The target is the large ribosomal subunit protein mL67 (mhr1) of Schizosaccharomyces pombe. Its site combines helices and loops, with several lysines alongside nonpolar side chains. The binder is an antibody Fv, whose heavy chain (HC) and light chain (LC) are each numbered sequentially; residues without a chain label belong to the target.

Target sequence: MLEKNKYLYIFRHIQTNQVLLSQGNVLKKTALFQLPYPLQKPVAPNGMRPAKLRKDHWVPLLKVEFPNESMFQSVFMQLLNYRKYRSVQPLTSDLLKLPIPVRRRKIMRQEVPNTIADLADILNKEKFPENSVRLQLSDKSDSEYADWPPSVQIDSEEIKLSRGFREKTTVDEAR

Starting Fv: VH: QVQLVQSGSELKKPGASVKVSCKASGYTFRSYGMNWVRQAPGQGLEWMGWINTYSGEPTYAQGFTGRFVFSLDTSVSTAYLQISSLKAEDTAVYYCARGPYLEYFDYWGQGTLVTVSS VL: DIQLTQSPSFLSASVGDRVTITCRASQDISSYLAWYQQKPGKAPKLLIYDASTLESGVPSRFSGSGSGTEFTLTISSLQPEDFATYYCQQDYEYPTFGGGTKVEIK

This is the structural model for those sequences.
């Protein structure tokens, strides 16, 4: 039986540390719709968010393999909702005290830890079998942003691909 | 097994409204987006937009931002398409189709023919 | 907006023939292309997604190939039940469909 996608791919922006969730190992232009309004700078003089997807600006943060497509879809939709919910919440009094440029940078810098924590929160609430969810990180220290349930197996090898999740099969066990 | 069952065909006069239902079964309703696709008689397929079944937030394709409204009743796993101020050019088959978030459409409803004539 | 151009618009073939339908995208869409079959009076049915991945339950005579801007759907041995209109669809951006290819059996 051919297997539909059961992988979550998360990318990080090399400068801003904003996060994009992806259903594929190559980012789609539709991923840019995930960027929250409160974390975006006022539009440039041309009035647009970046119109182009600059694939060289987005690097792997983590990859998750789920037991099946249905479980992946459930987690993916929940994770999108966590990000949307956070983006429409009133700013805390601590954030409102900051100058606008400082506030924006602080909010963007929280996307990585917030996304990882949200993922772990969803996985802790879901009753997946032990070791059934395989997590691989580009920087293993990022796993410290959350407490992971027994269902999660953190891969000992970091993602070493500099431009994406795509792995060249000419290097190792392609088959 | 995944199934999308739409409401029956409609015959309407110009200026009326119609509400097409799409009842889903056999899967977790909130885990897949619900899309609406139009096909005018003898014509190809046209994506009208989708509704995020988790949040309830609709997105409309260009040209469908006025008289077309997507909505949900998650308690009965049902999506709705409402078309107001019907025009003759709204005569078409309207499909609901589920899919992963903004991807391909793996399951389709049977279609609802809406006919608008004087 | 990503435009998809299908060719041919119309094709007539005999049972057992190898049939190839082409879909060309106005920009690079990687492998984010799906193919659908629609029989008269019926809803479209997904055949191929991600350019080359066969949907469950679809006969193995159907195959898809291509990446970037050029994609093909191939039916290796046309059967009487393959009389239909075929549509490509991209999901690199908001979904758009090709214009369709009507296949008639001689």
């Amino acid at each position: 039986m051919l297997e539909k996608n059961k992988y979550l791919y998360i990318f990080r922006h090399i400068q801003t540390n904003q996060v994009l969730l992806s259903q594929g190992n190559v980012l789609k232009k539709t991923a840019l719709f995930q960027l929250p309004y409160p974390l975006q700078k006022p539009v440039a003089p041309n009035g647009m968010r970046p119109a182009k997807l600059r694939k060289d600006h987005w690097v792997p943060l983590l990859k998750v393999e789920f037991p099946n497509e249905s479980m992946f879809q459930s987690v993916f939709m929940q994770l999108l909702n966590y990000r949307k919910y956070r983006s429409v919440q009133p700013l805390t009094s601590d954030l409102l005290k900051l100058p606008i440029p400082v506030r924006r940078r602080k909010i963007m810098r929280q996307e990585v830890p917030n996304t990882i924590a949200d993922l772990a929160d969803i996985l802790n609430k879901e009753k997946f079998p032990e070791n059934s969810v395989r997590l691989q990180l580009s920087d293993k220290s990022d796993s410290e942003y959350a407490d992971w349930p027994p269902s999660v197996q953190i891969d000992s090898e970091e993602i070493k691909l500099s431009r994406g999740f795509r792995e060249k099969t000419t290097v190792d066990e392609a088959r | 097994q995944v199934q999308l069952v739409q409401s029956g065909s409609e015959l309407k006069k110009p200026g009326a409204s119609v509400k097409v239902s799409c009842k889903a079964s056999g899967y977790t309703f909130r885990s897949y987006g619900m899309n609406w696709v139009r096909q005018a008689p003898g014509q190809g397929l046209e994506w009208m937009g989708w509704i995020n079944t988790y949040s309830g937030e609709p997105t409309y394709a260009q040209g469908f931002t006025g008289r077309f409204v997507f909505s949900l009743d998650t308690s009965v796993s049902t999506a709705y398409l409402q078309i107001s101020s019907l025009k003759a050019e709204d005569t078409a088959v309207y499909y609901c189709a589920r899919g992963p978030y903004l991807e391909y459409f793996d399951y389709w409803g049977q279609g609802t023919l809406v006919t608008v004539s004087s | 907006d990503i435009q998809l151009t299908q060719s041919p618009s119309f094709l007539s073939a005999s049972v057992g023939d190898r049939v190839t339908i082409t879909c060309r995208a106005s920009q690079d869409i990687s492998s984010y292309l799906a193919w659908y079959q629609q029989k008269p009076g019926k809803a479209p049915k997904l055949l191929i997604y991600d350019a080359s991945t066969l949907e469950s339950g679809v006969p193995s005579r159907f195959s898809g190939s291509g990446s970037g801007t050029e994609f093909t759907l191939t039916i290796s041995s046309l059967q009487p039940e393959d009389f239909a209109t075929y549509y490509c669809q991209q999901d690199y951006e908001y979904p758009t469909f090709g214009g369709g290819t009507k296949v008639e059996i001689k």

All structures and outcomes here are computed, and none has been confirmed by experiment.

The first mutant is HC Y54W/E103S. In the starting Fv, HC Tyr54 of CDR-H2 lies against Met77, Gln78 and Asn81 on a target helix. HC Glu103 of CDR-H3 forms a hydrogen bond to Gln23 and a salt bridge with Lys28. The mutant is a better predicted binder and becomes the incumbent, the design on which further substitutions are made. The tryptophan rests on Gln78 and Asn81, the serine only grazes Gln23 and Lys28, and HC Pro100 leaves Gln73. These contacts do not explain the gain. Possibly the glutamate costs more to desolvate than it returns, since LC Asp91 already pairs with Lys28.

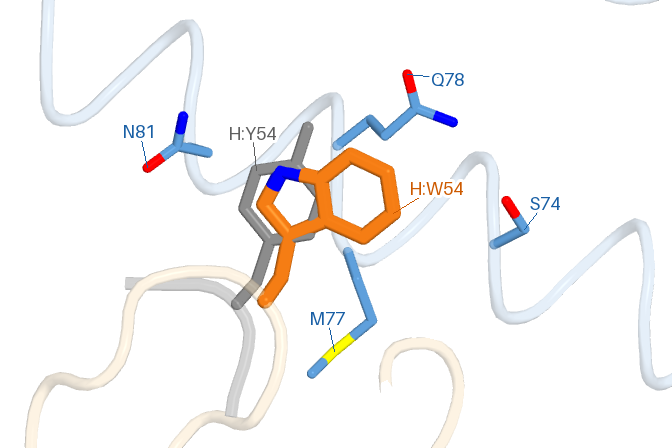
HC Y54W beside Ser74, Met77, Gln78 and Asn81, with the old side chain gray, the new one orange and target residues blue. In every panel, a dashed line is a polar contact in that particular model; a bond that most other predictions lack is treated as absent in the text.

HC S31N/W54Y changes a CDR-H1 serine that sits against Gln73 and Ser74, together with the tryptophan on Gln78 and Asn81. By the model, this mutant is far less likely to bind, and it is dropped. The Fv cannot be placed reliably, so there are no new contacts to interpret. Asparagine may be too large for the serine's place against the helix, but this pair alone cannot separate the two substitutions.

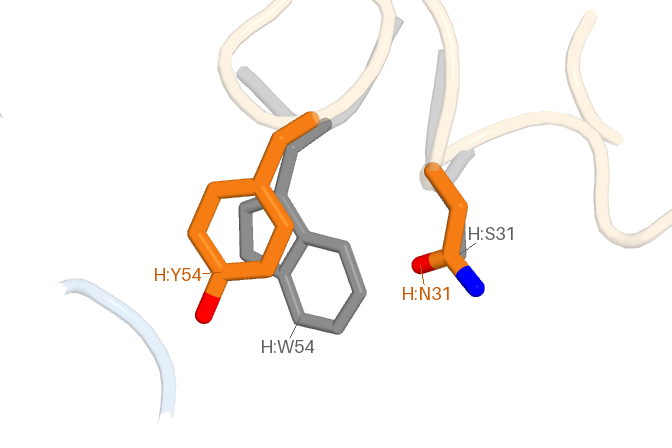
HC S31N/W54Y, with the incumbent superimposed on the mutant's pose.

Next comes HC Y101Q with LC Y92I. HC Tyr101 in CDR-H3 covers Phe76, Met77 and Leu80, while LC Tyr92 in CDR-L3 lies along Lys28 and Lys29. The modelled interaction gets weaker, and both tyrosines stay. Backbone hydrogen bonds survive at both positions, but of those packing partners the glutamine keeps only Phe76 and the isoleucine only Lys28. New contacts elsewhere, including a salt bridge from LC Glu93 to Lys29, do not compensate. The likely cost is lost nonpolar coverage at one or both positions.

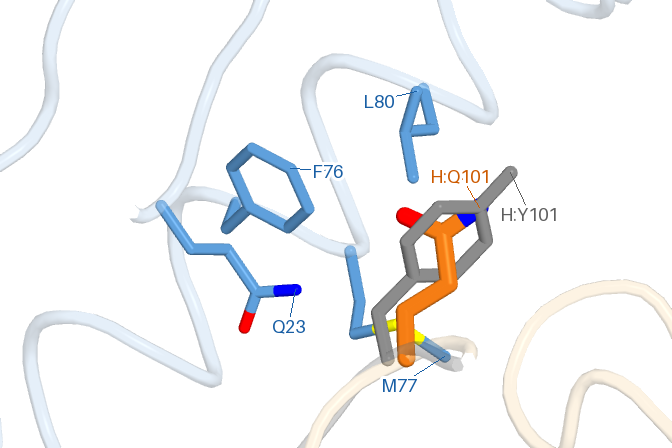
HC Y101Q with Gln23, Phe76, Met77 and Leu80.

HC G33A/W54Y adds a methyl group to a CDR-H1 glycine that just brushes Met77, and again replaces the tryptophan on Gln78 and Asn81. Predicted binding is about the same, so the incumbent stands. The alanine finds no lasting partner, and the tyrosine reaches Met77 as well as Gln78 and Asn81. Because tyrosine is tolerated here, HC S31N becomes the likelier cause of the earlier large loss.

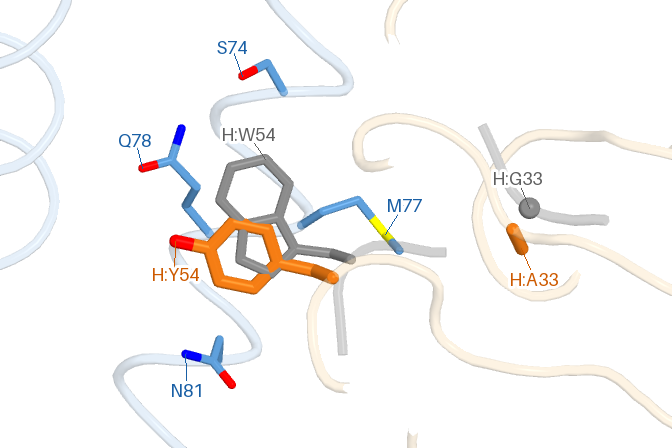
HC G33A/W54Y near Ser74, Met77, Gln78 and Asn81.

The same HC W54Y substitution is then combined with LC T53R/Y92W. LC Thr53 in CDR-L2 has no steady contact with the target, whereas LC Tyr92 leans on Lys28 and Lys29. Expected affinity is essentially unchanged, and nothing is carried forward. The arginine also lacks a stable partner. LC Trp92 keeps the backbone hydrogen bonds to Lys29 and Thr30 and extends to Leu53 and Lys55, suggesting that a larger ring fits without necessarily helping.

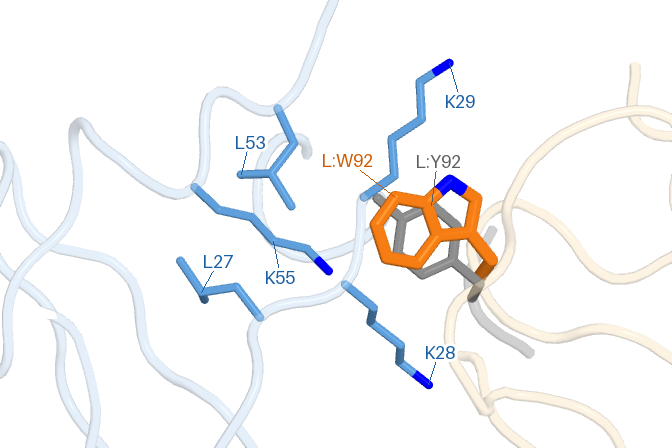
LC Y92W among Leu27, Lys28, Lys29, Leu53 and Lys55.

HC T53P with LC T53R replaces two threonines: one in CDR-H2 that scarcely reaches Met77, and the unengaged one in CDR-L2. The pair is expected to enhance affinity, and this mutant becomes the incumbent. The proline now packs against Met77, while the arginine lightly contacts Leu2 and Glu3. Proline may stiffen its loop and offer methionine a nonpolar surface, and arginine may benefit from the nearby negative charge. The previous mutant carries the arginine without a net gain, which hints at the proline, but neither is tested alone.

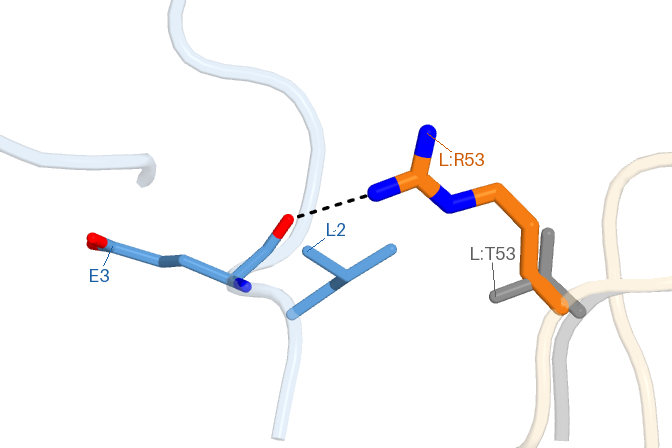
LC T53R beside Leu2 and Glu3.

HC E57D with LC E93D shortens two acidic side chains by one methylene each. HC Glu57 in CDR-H2 forms a salt bridge with Lys84, and LC Glu93 in CDR-L3 both pairs with and rests on Lys29. The modelled interaction holds level, and the incumbent is retained. Both aspartates keep their salt bridges, although LC Asp93 gives up the packing and HC Ser55 now meets Lys84. Charge appears to matter more than reach in this pair.

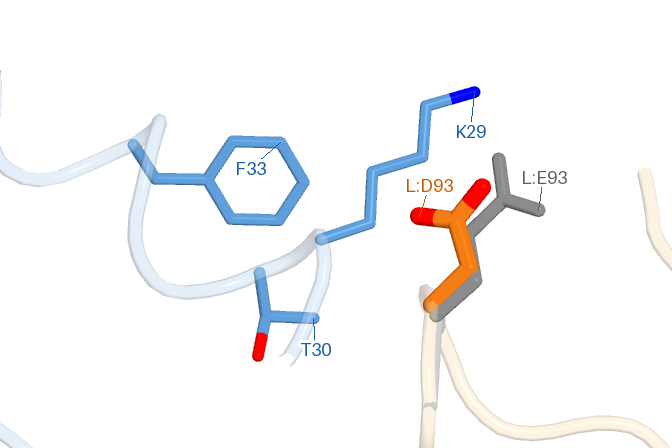
LC E93D with Lys29, Thr30 and Phe33.

Another mutant joins HC E57D, at the Lys84 salt bridge, to LC Y94F, which removes the hydroxyl from a CDR-L3 ring lying on Phe33. It is about as likely to bind as the incumbent, by the model, and is not adopted. The salt bridge persists, and the phenylalanine touches both Thr30 and Phe33. The hydroxyl therefore seems dispensable.

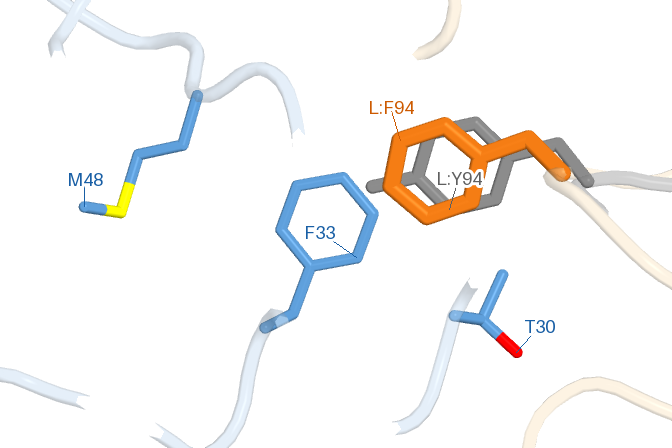
LC Y94F with Thr30, Phe33 and Met48.

HC E57D is then made alone, changing only the partner of Lys84. Predicted affinity stays much the same, and the glutamate remains. Aspartate again makes the salt bridge, while elsewhere the HC gains contacts with Ala44 and Asn46 and loses some with Met77. A flexible lysine can presumably meet a carboxylate at either length.

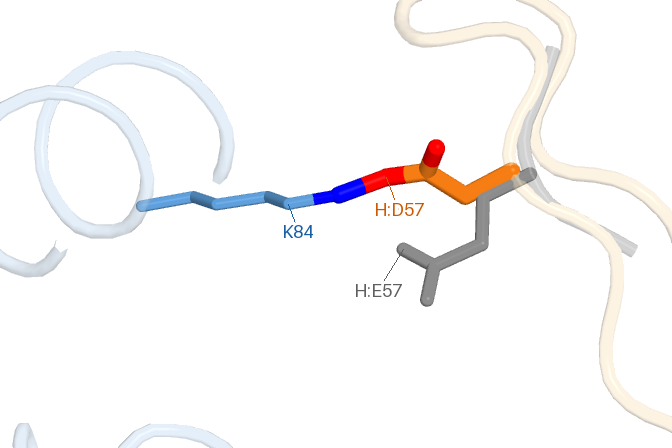
HC E57D opposite Lys84.

HC W54Y with LC E93D/Y94F alters the tryptophan, which in this incumbent spans Met77, Gln78 and Asn81, and the LC partners of Lys29 and Phe33. The result is an equivalent predicted binder, and the incumbent stays. All three new residues keep those contacts, and LC Phe94 adds Thr30. Met77 gains HC Tyr101 but loses HC Pro53, and LC Tyr92 reaches Lys55. These conservative substitutions seem mainly to redistribute packing.

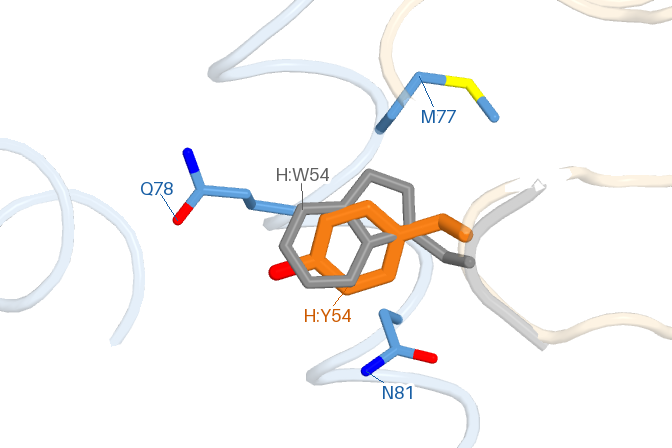
HC W54Y against Met77, Gln78 and Asn81.

HC W54Y with LC Y94F changes just the two rings, one on that same helical patch and one on Phe33. The modelled interaction is no stronger or weaker to speak of, so neither is kept. The tyrosine covers the tryptophan's partners, and the phenylalanine again adds Thr30. Each position apparently accepts either of the aromatic residues tried.

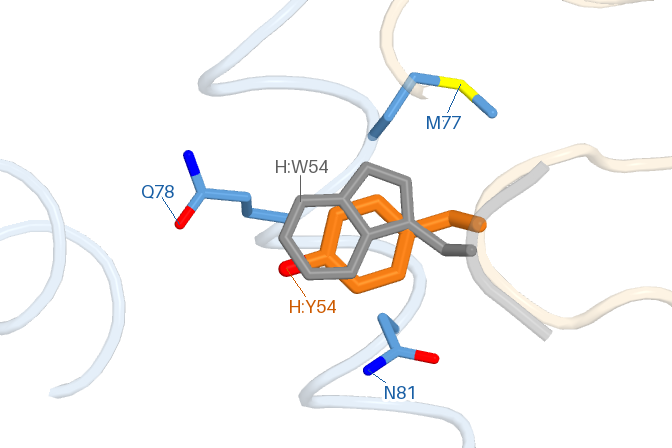
HC W54Y and the target residues Met77, Gln78 and Asn81.

HC W54Y/E57D with LC E93D brings together substitutions at the ring over Met77, Gln78 and Asn81 and at the glutamates paired with Lys84 and Lys29. By the model, this mutant is more likely to bind, and it becomes the incumbent. The three positions keep their partners. HC Tyr101 takes over from HC Pro53 on Met77, and LC Tyr92 gains Lys55, but the same shifts occur in the neutral mutant HC W54Y with LC E93D/Y94F. The contacts thus leave the gain unexplained. Each substitution has also appeared in a neutral mutant, so the credit belongs to the combination.

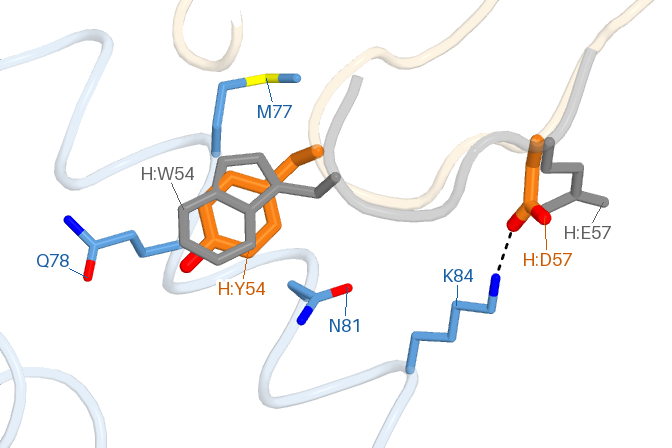
HC W54Y/E57D with Met77, Gln78, Asn81 and Lys84.

HC R30V with LC L54K removes a positive charge from CDR-H1 and adds one to CDR-L2. HC Arg30 only skims Met77, and LC Leu54 makes no consistent target contact. The pair is expected to reduce affinity and is discarded. The valine still skims Met77, and the lysine just reaches Leu2. Elsewhere, HC Ser31 loses its backbone hydrogen bond to Gln73, and LC Tyr49 comes away from Lys4. One or both of the original residues may help to position neighbours that do contact the target.

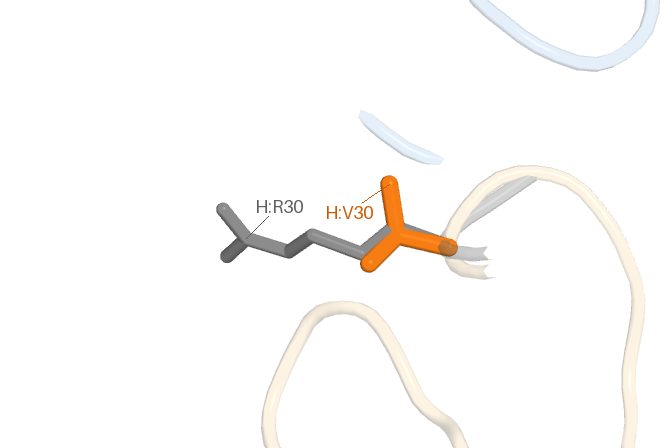
HC R30V, with no target residue near enough to be shown.

HC L102Y places an aromatic ring in CDR-H3, where the leucine nestles against Thr30 and Phe33 and makes a backbone hydrogen bond to Lys28. The mutant is a far poorer predicted binder, so leucine is retained. No dependable pose emerges to show the new contacts. The loss belongs to this single substitution, plausibly because the longer, rigid ring and its polar hydroxyl cannot fit the space that leucine fills.

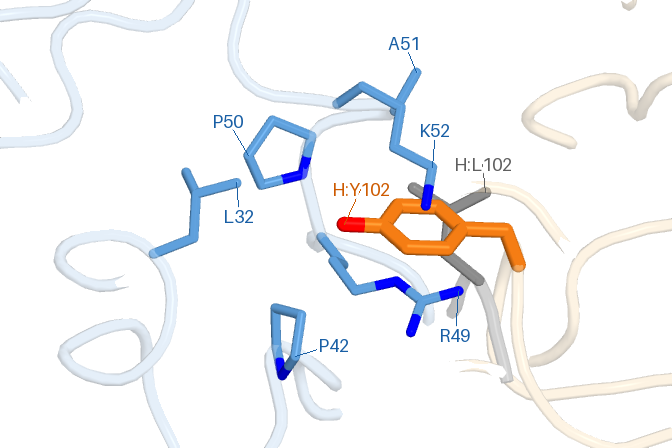
HC L102Y, with the incumbent superimposed on the mutant's pose and Leu32, Pro42, Arg49, Pro50, Ala51 and Lys52 drawn.

The best design overall carries HC T53P/E57D/E103S and LC T53R/E93D, with HC position 54 back at its original tyrosine. It is a far better predicted binder than the starting Fv, and its interface is modelled with confidence.

Final Fv: VH: QVQLVQSGSELKKPGASVKVSCKASGYTFRSYGMNWVRQAPGQGLEWMGWINPYSGDPTYAQGFTGRFVFSLDTSVSTAYLQISSLKAEDTAVYYCARGPYLSYFDYWGQGTLVTVSS VL: DIQLTQSPSFLSASVGDRVTITCRASQDISSYLAWYQQKPGKAPKLLIYDASRLESGVPSRFSGSGSGTEFTLTISSLQPEDFATYYCQQDYDYPTFGGGTKVEIK

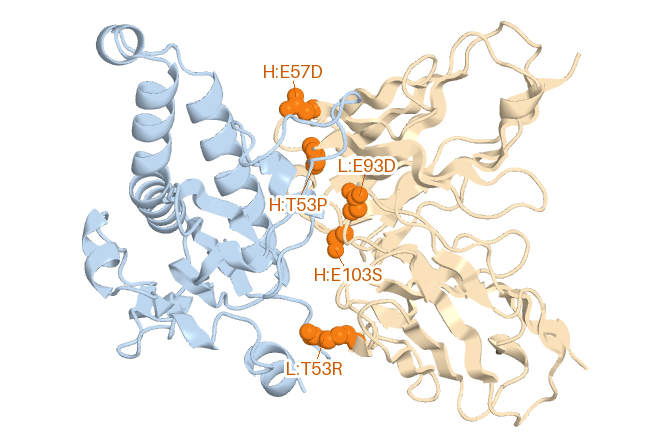
The final complex, with the target pale blue, the binder pale orange and side chains that differ from the start as orange spheres.

Against this target, the predictions favor aromatic rings over the helices and along the lysine side chains. HC Tyr101 covers Phe76, Met77 and Leu80, and tyrosine or tryptophan at HC 54 covers Met77, Gln78 and Asn81. Tyrosine or tryptophan at LC 92 lies along Lys28 and Lys29, with backbone hydrogen bonds to Lys29 and Thr30, while tyrosine or phenylalanine at LC 94 meets Phe33. Smaller residues appear to suit two other contacts: leucine at HC 102 against Thr30 and Phe33, and probably serine at HC 31 against Gln73.

The favored design also pairs target lysines with carboxylates: HC Asp106 and LC Glu55 with Lys4, LC Asp91 with Lys28, LC Asp93 with Lys29, and HC Asp57 with Lys84. The last two positions accept either acid, with the aspartates preferred in combination with HC Tyr54. A second acid for Lys28, at HC 103, seems unnecessary. HC Pro53 and LC Arg53 are favored as a pair, and in the final model the arginine hydrogen-bonds to the backbone of Glu3.

The predictions argue most strongly against tyrosine at HC 102 and, by inference, asparagine at HC 31. They also disfavor removing the rings at HC 101 and LC 92 together, and combining HC R30V with LC L54K, even though those two positions hardly contact the target.